Side-chain preferences of an antibody Fv modelled against a ribbon-helix-helix protein

The target is a ribbon-helix-helix (RHH) domain-containing protein from Pseudomonadota, and the sequence used may be a single domain of it. The site is the turn between its helices, together with the flanking helical surfaces and loops near both termini.

Target sequence: MENRTARLTLLIDPAKKQIFEEICALHDLTPSQVVRQMIRDYVQQHGTPEQHARMPPNARLSTR

Starting antibody Fv: VH: EVQLQQSGAELVKPGASVKLSCKASGYTFTKSAMHWVKQRPGRGLEWIGRIHPKEDVIKYNEKFKSKATLTVDKPSSTAYMQLSSLTSEDSAVYYCARSVTGDIIKLDYWGQGTTLTVSS VL: QAVVTQESALTTSPGETVTLTCRSSTGAVGDTYEVNWVQEKPDHLFTGLIGGATVRIPGVPARFSGSLIGNKAALTITGAQTEDEAIYFCALNGVFDTVFGGGTKLTVL

In silico complex, binder last:
């Protein structure tokens, strides 16, 4: 079950934030979509087999 | 008043190409992406692709990569879709639809559709 | 390639509450997709209803609401009206593609 109720908060340079948001818009994606995909990619690349087994089914990755 | 005005119905022969247009008005054309969608009776909606006019950022549905070509003309605020090597499977109503992107995505305004008939 | 599944048809009556659902074969819709709901009325009149899974597009009647329930997106019409008889599509906008459901024909009798 996917449940988007947890919050991850970071401070970021305002110029980098603005540039990131502009790039997301050019690709018709929200910043949240992009960050969630970055998290999925990071877990896939660096997670243990046990951590991968605890993830929801994973059919959509930026890189394989 | 946002409006997406699509070109008129087309009757074409198999093997030909056609270029459909979608003229946008009532908003800044380069600030929103434009989607193209295919509708056949009983088959629902199929996403063809999207183009963002600001820098011509394009994404295609893999199924349509060799069929459709998306372009824009910024001065006329017009999006185009060219369909090549037409077959009867390409007979459908085609829509353009605007996507506004921010904290969420809104697929809010749609064109009236263009009917394409491919027949011998 | 995600397959997006919606009920093929639902029947309701004026004043009743009805809920339409949208499921993706590749997992929870809310994780990978920005969800939109779109209404089709005769003749090929498409209107956006909901963006961001839950946000009503300006001008859409308040009886329409969107939610994420488990792995699905839901469109709820609270107090259906006869003019709500239409076909409703979910549109799932993701990093790799946008995918539409097959559409739900809502009949209001």
């Amino acid at each position: 079950m996917e449940n988007r109720t947890a919050r991850l908060t970071l401070l970021i340079d305002p110029a980098k934030k603005q540039i990131f948001e502009e790039i997301c818009a050019l690709h018709d994606l929200t910043p949240s979509q992009v960050v969630r995909q970055m998290i999925r990619d990071y877990v896939q690349q660096h997670g243990t087999p046990e951590q991968h087994a605890r993830m929801p089914p994973n059919a959509r990755l930026s890189t394989r | 008043e946002v409006q997406l005005q699509q070109s008129g119905a087309e009757l074409v022969k198999p093997g030909a190409s056609v270029k459909l247009s979608c003229k946008a008005s009532g908003y800044t054309f380069t600030k929103s992406a434009m989607h193209w969608v295919k509708q056949r009776p009983g088959r629902g909606l199929e996403w063809i692709g999207r183009i963002h006019p600001k820098e011509d950022v394009i994404k295609y549905n893999e199924k349509f990569k060799s069929k459709a070509t998306l372009t824009v003309d910024k001065p006329s605020s017009t999006a185009y879709m060219q369909l090549s090597s037409l077959t009867s499977e390409d007979s459908a109503v085609y829509y353009c639809a605007r996507s506004v992107t921010g904290d969420i995505i809104k697929l809010d305004y749609w064109g009236q559709g263009t009917t394409l008939t491919v027949s011998s | 390639q995600a397959v997006v599944t919606q009920e093929s048809a639902l029947t309701t009556s004026p004043g009743e509450t009805v809920t339409l659902t949208c499921r993706s074969s590749t997992g929870a819709v809310g994780d990978t997709y920005e969800v939109n709901w779109v209404q089709e009325k005769p003749d090929h009149l498409f209107t956006g209803l909901i963006g961001g899974a839950t946000v009503r597009i300006p001008g859409v009647p308040a009886r329409f609401s969107g939610s994420l329930i488990g792995n699905k997106a839901a469109l709820t019409i609270t107090g259906a009206q006869t003019e709500d008889e239409a076909i409703y599509f979910c549109a799932l906008n993701g990093v790799f593609d946008t995918v539409f459901g097959g559409g739900t024909k809502l009949t209001v009798l």

Binder residues carry the prefix H: or L: for the heavy or light chain, target residues carry none, and numbering is sequential along each chain. All structures and binding effects are computed rather than measured.

In the starting model, the heavy chain surrounds the target's Asp28, with hydrogen bonds from H:His35, H:Ser99 and H:Thr101, while CDR-H2 covers Leu26 and His27. The light chain lies along the helix bearing Gln33, Gln37 and Arg40. Each trial modifies the incumbent, the best design so far, and its edits are carried forward only if the prediction improves.

Trial 1 makes the edit H:T101A in CDR-H3, where the threonine hydrogen-bonds to Asp28 and rests against it and Leu29. The variant's predicted grip on the target tightens, and it becomes the incumbent. Alanine gives up the hydrogen bond and contacts Ala25 and Asp28. Since Asp28 has other donors, a compact side chain may be worth more here than a hydroxyl.

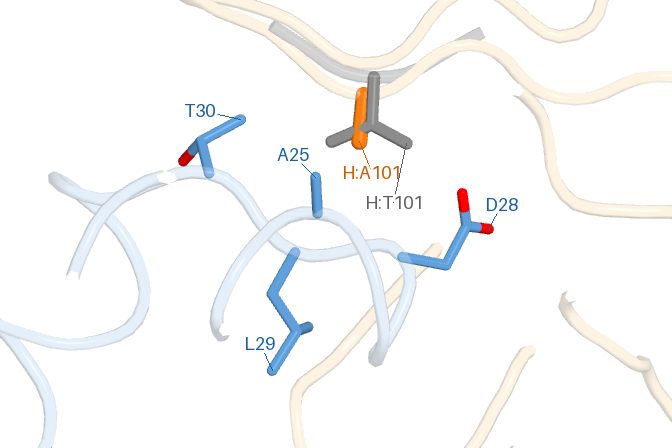
H:T101A beside Ala25, Asp28, Leu29 and Thr30, with the old side chain gray, the new one orange and target residues blue. Each close-up shows one of several predicted models, with close polar atoms joined by dashes; some don't hold up in repeat predictions, and the text doesn't count them.

Trial 2, H:E55I, replaces a CDR-H2 glutamate lying against Leu26. The edit is predicted to be neutral for binding and is dropped. Isoleucine meets the same leucine, so added hydrophobicity seems to buy little here.

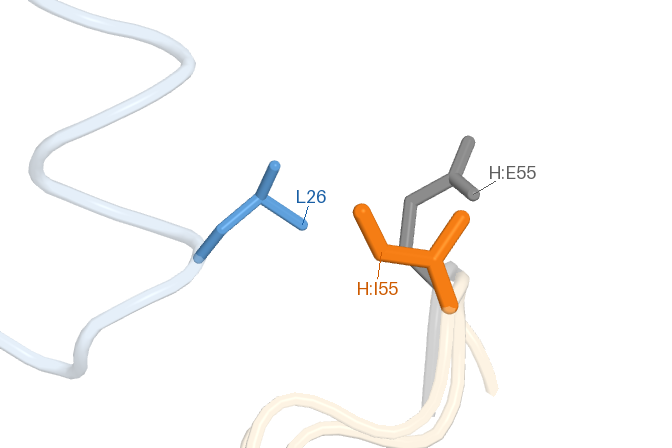
H:E55I beside the target's Leu26.

Trial 3, H:D103I, changes a CDR-H3 aspartate that only grazes Thr30. With isoleucine installed, the design is expected to prove an equivalent binder. The contact stays marginal, probably too slight for the loss of charge to matter.

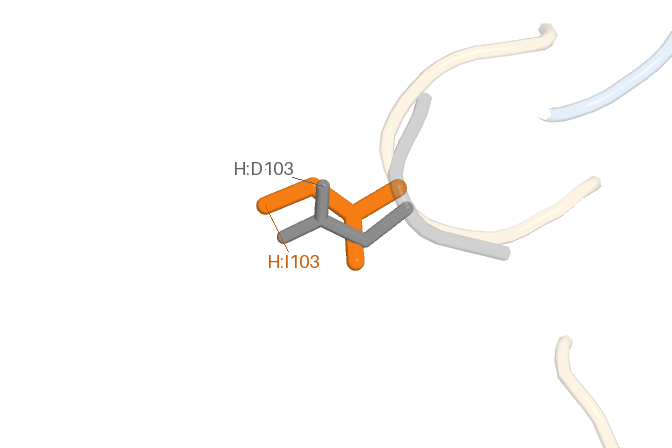
H:D103I, with no target residue near enough to draw.

Trial 4 combines L:G30T in CDR-L1 with L:N93Q in CDR-L3. The glycine's backbone hydrogen-bonds to Arg4, while the asparagine bonds to the Asp28 backbone and, through its own main chain, to Gln33. In the double mutant, modelled target binding is preserved, and the incumbent stands. Threonine adds packing against Arg4, and glutamine loses the bond to Asp28. These effects may cancel, or both may be small.

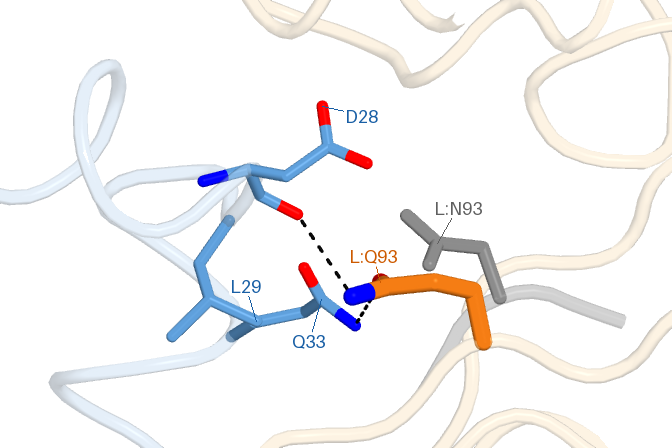
L:N93Q with the target's Asp28, Leu29 and Gln33.

Trial 5 introduces H:I105R in CDR-H3, where isoleucine sits against Leu29 and Thr30. After this edit, the computed affinity is higher, and the arginine is kept. It exchanges those contacts for packing and a salt bridge with Asp28, while H:Ala101 picks up Leu29. The likely benefit is a countercharge for a carboxylate that the antibody encloses.

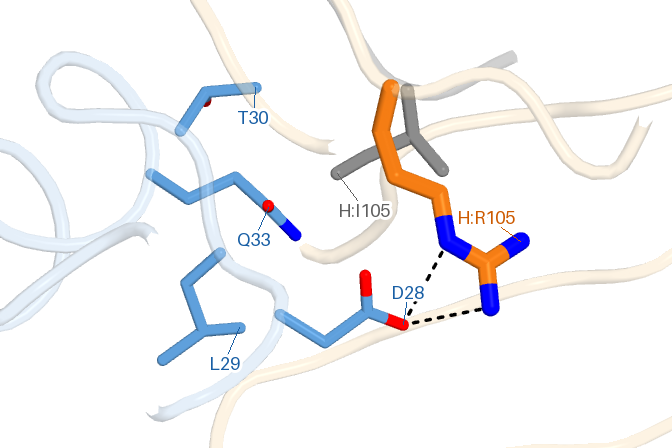
H:I105R with the target's Asp28, Leu29, Thr30 and Gln33.

Trial 6, L:F96H, alters a CDR-L3 phenylalanine resting on Gln37. The predicted grip neither tightens nor loosens, so phenylalanine stays. The smaller histidine only brushes Gln37, which suggests that the phenyl ring's packing contributes little in this design.

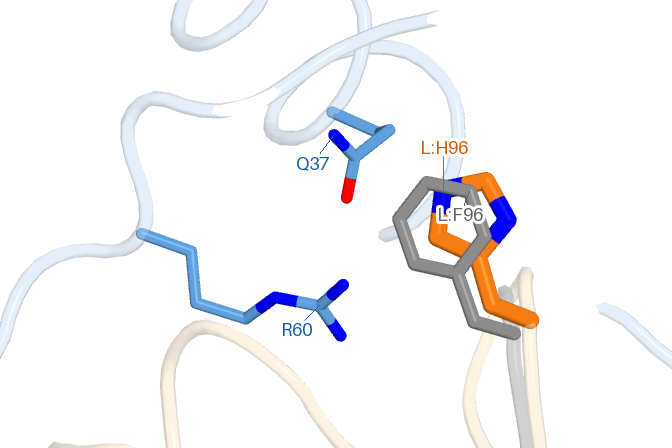
L:F96H near the target's Gln37 and Arg60.

Trial 7, H:A101P, replaces the alanine now touching Asp28 and Leu29. The edit is predicted to be unfavorable for binding and is discarded. Proline makes no consistent contact, and the antibody docks differently. Its ring may restrict the backbone in a way this loop accommodates poorly.

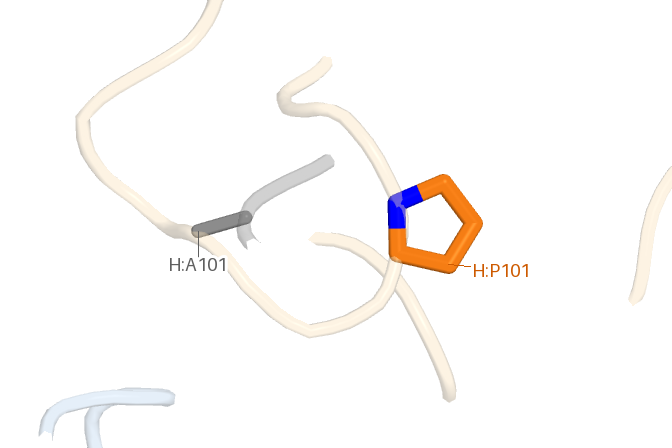
H:A101P, with the old binder laid onto the new pose and no target residue near enough to draw.

Trial 8, H:D103N, returns to the aspartate at the fringe of Thr30. With the amide installed, the design should be an equivalent binder according to the model. Asparagine scarcely reaches Thr30 either, and the position appears indifferent among acidic, neutral polar and hydrophobic side chains.

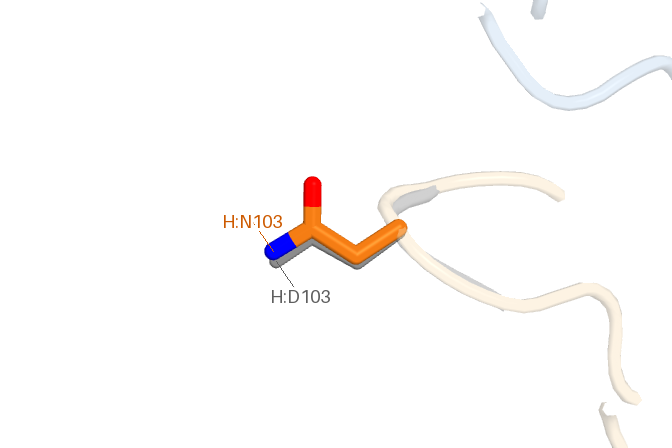
H:D103N, with no target residue within drawing distance.

Trial 9, L:F96Y, adds a hydroxyl to the ring lying on Gln37. The mutant's predicted target binding is enhanced, making it the incumbent. Tyrosine retains the packing and hydrogen-bonds to Asp41, while L:Thr32 gains bonds to Gln33 and Gln37. The benefit may come from the hydroxyl's reach, from closer seating of CDR-L1 on the helix, or from both.

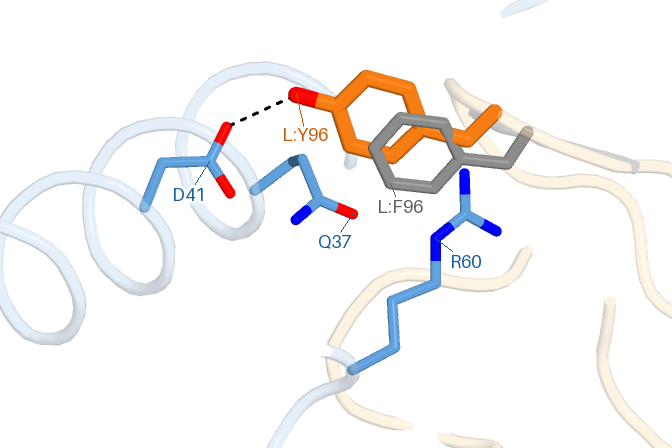
L:F96Y with the target's Gln37, Asp41 and Arg60.

Trial 10 pairs H:I104A, at a CDR-H3 residue skimming Thr30, with L:D97E, at a CDR-L3 residue lacking any stable contact. After these edits, the computed affinity is far lower, and both are rejected. Alanine still skims Thr30, and glutamate just reaches Arg60. Elsewhere, H:Ala101 loses Asp28 and Leu29, and H:Arg105 loses its salt bridge. New bridges from H:Lys106 to Asp28 and from L:Glu34 to Arg36 apparently fail to compensate. A rearranged CDR-H3 is a plausible cause, though neither edit can be blamed alone.

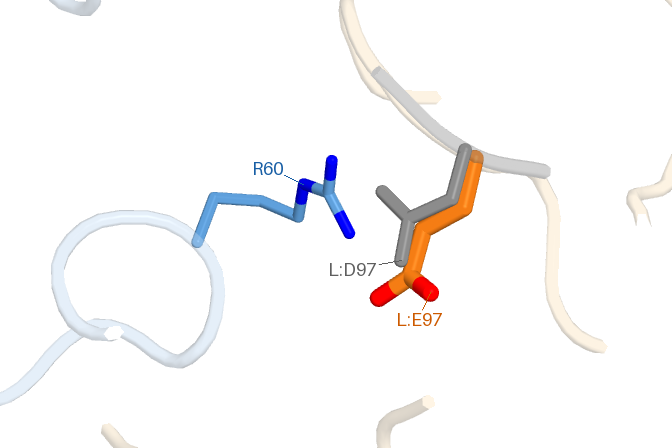
L:D97E near the target's Arg60.

Trial 11, H:H52I, replaces a CDR-H2 histidine set against Leu26. The predicted grip loosens sharply, and histidine is retained. The model finds no reliable placement for this variant, so contacts cannot explain the loss. A branched side chain may simply fit poorly where a flat ring sits.

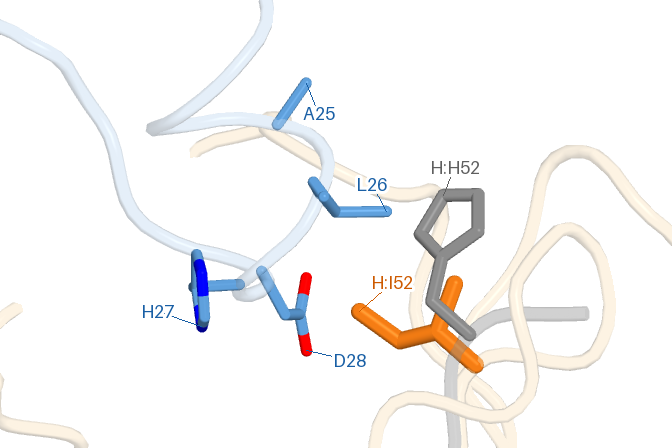
H:H52I with the target's Ala25, Leu26, His27 and Asp28.

Trial 12, H:I104L, exchanges the isoleucine at the edge of Thr30 for its isomer. The edit is computed to be neutral for binding and is not adopted. Leucine makes the same faint contact, as might be expected from its similar bulk.

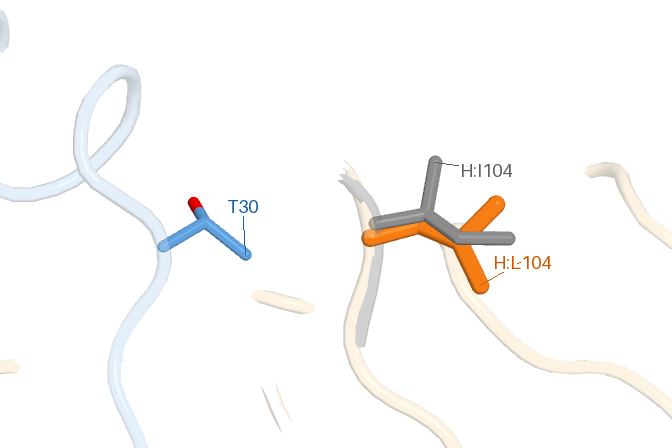
H:I104L beside the target's Thr30.

Trial 13, H:S99P, changes the CDR-H3 serine that hydrogen-bonds to Asp28. With proline installed, the design is expected to prove a far inferior binder. Proline touches Asp28 but cannot donate a hydrogen bond. H:Arg50 also loses its packing against Asp28, and H:Ala101 loses both Asp28 and Leu29, suggesting a wider distortion of the pocket.

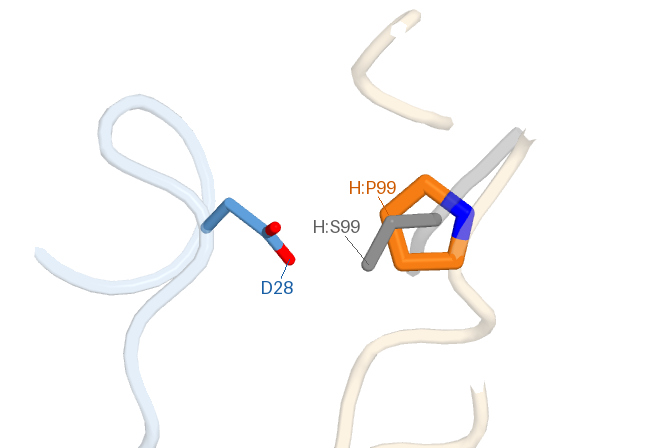
H:S99P beside the target's Asp28.

Trial 14, H:E55D, shortens the glutamate that leans on Leu26. Predicted target binding is preserved in this mutant, and the incumbent remains. Aspartate almost loses touch with the leucine. Together with the isoleucine result, this implies that the contact matters little.

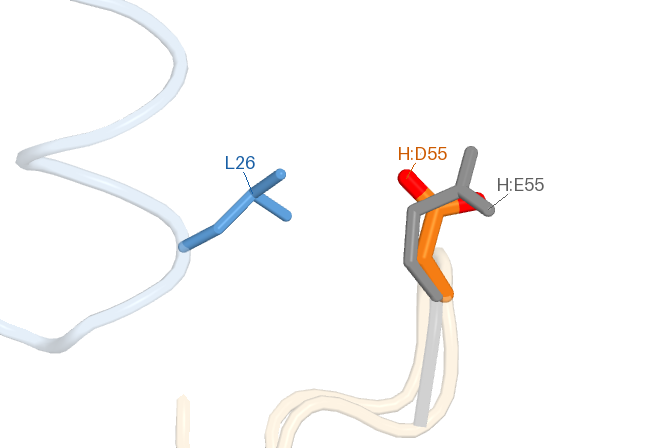
H:E55D near the target's Leu26.

Trial 15 combines H:D56V, at a CDR-H2 position without persistent contact, and L:A28S, at a CDR-L1 position touching Glu2. After these edits, the predicted affinity is higher, and both enter the incumbent. Valine likewise has no lasting contact, whereas serine keeps Glu2 and forms main-chain hydrogen bonds with the backbones of Pro57 and Ala59. Nearby, L:Ser24 meets Ala59, L:Thr26 bonds to the Arg60 backbone, and L:Asp31 settles against Arg36. Closer engagement of the target's C-terminal tail is a likely explanation, although neither edit is tested alone.

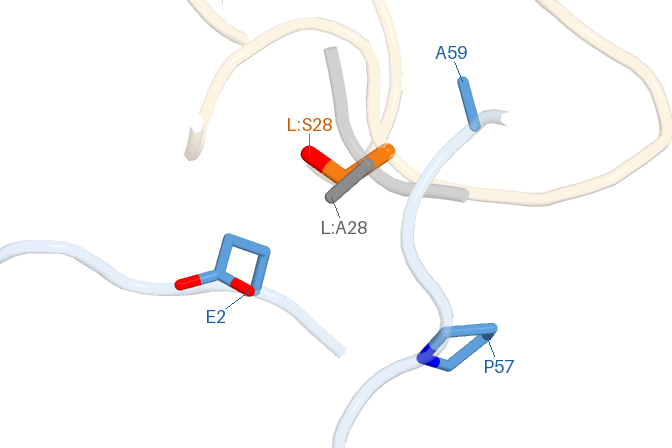
L:A28S with the target's Glu2, Pro57 and Ala59.

Trial 16, L:D97Q, replaces an aspartate that now touches Ser62 and hydrogen-bonds to the backbones of Leu61 and Ser62. The modelled grip neither tightens nor loosens, and aspartate stays. Glutamine lies against Leu61 instead, and L:Thr26 gains packing with Arg60, while L:Val95 loses Val34 and L:Tyr96 loses its bond to Asp41. Either the new packing compensates or these bonds are individually dispensable.

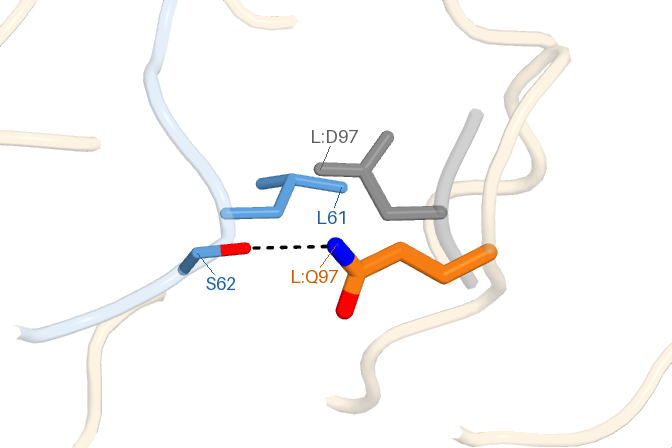
L:D97Q with the target's Leu61 and Ser62.

Trial 17, L:Y96N, removes the ring that rests on Gln37 and bonds to Asp41. The edit is predicted to be strongly unfavorable for binding. Asparagine holds no steady contact, and CDR-L1 loses interactions with Pro57, Ala59 and Arg60. The large tyrosine may therefore help position the light chain against the tail as well as the helix.

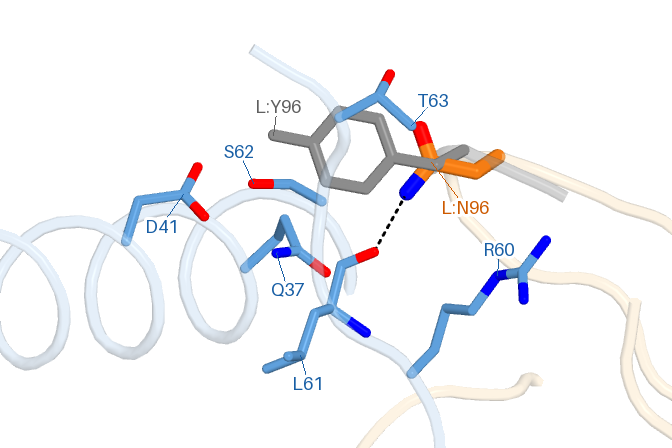
L:Y96N with the target's Gln37, Asp41 and Arg60 through Thr63.

Trial 18, L:Y96H, puts a smaller ring in place of the same tyrosine at Gln37 and Asp41. With histidine installed, the design is expected to be a much poorer binder, and tyrosine is retained. Histidine hardly reaches Gln37 and misses Asp41, L:Thr32 loses its bond to Gln37, and L:Ser24 and L:Tyr33 release Ala59. Histidine matches phenylalanine in an earlier background, yet it seems unable to support the contacts that form with tyrosine present.

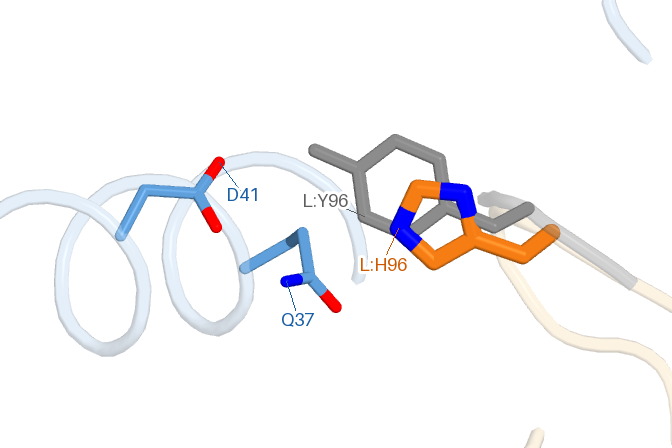
L:Y96H with the target's Gln37 and Asp41.

The best design overall is that of trial 15, carrying H:D56V, H:T101A, H:I105R, L:A28S and L:F96Y. It is predicted to bind far better than the starting Fv, and its interface is modelled with confidence.

Final design: VH: EVQLQQSGAELVKPGASVKLSCKASGYTFTKSAMHWVKQRPGRGLEWIGRIHPKEVVIKYNEKFKSKATLTVDKPSSTAYMQLSSLTSEDSAVYYCARSVAGDIRKLDYWGQGTTLTVSS VL: QAVVTQESALTTSPGETVTLTCRSSTGSVGDTYEVNWVQEKPDHLFTGLIGGATVRIPGVPARFSGSLIGNKAALTITGAQTEDEAIYFCALNGVYDTVFGGGTKLTVL

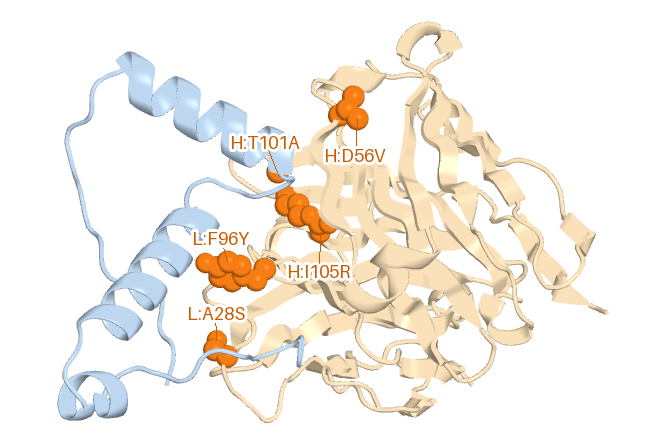
The final complex, with the target pale blue, the binder pale orange and side chains that differ from the start as orange spheres.

On the heavy chain, the predictions favor a polar, positively charged pocket for the target's Asp28, with hydrogen-bond donors at H:His35 and H:Ser99, a salt bridge from H:Arg105 and a small residue at H:Ala101. Beside it, they prefer the ring of H:His52 against Leu26. On the light chain, they favor a long, hydroxyl-bearing aromatic at L:Tyr96, spanning Gln37 and Asp41, and a CDR-L1 that pairs with the backbone of the target's tail, as seen when L:Ser28 and H:Val56 are present together.

The predictions disfavor proline at H:Ser99 or H:Ala101, isoleucine at H:His52, smaller polar residues at L:Tyr96, and the combination of H:I104A with L:D97E. The substitutions tried at the peripheral H:Glu55 and H:Asp103 leave predicted binding about the same, so hydrophobicity seems to offer no advantage where it creates no new contact.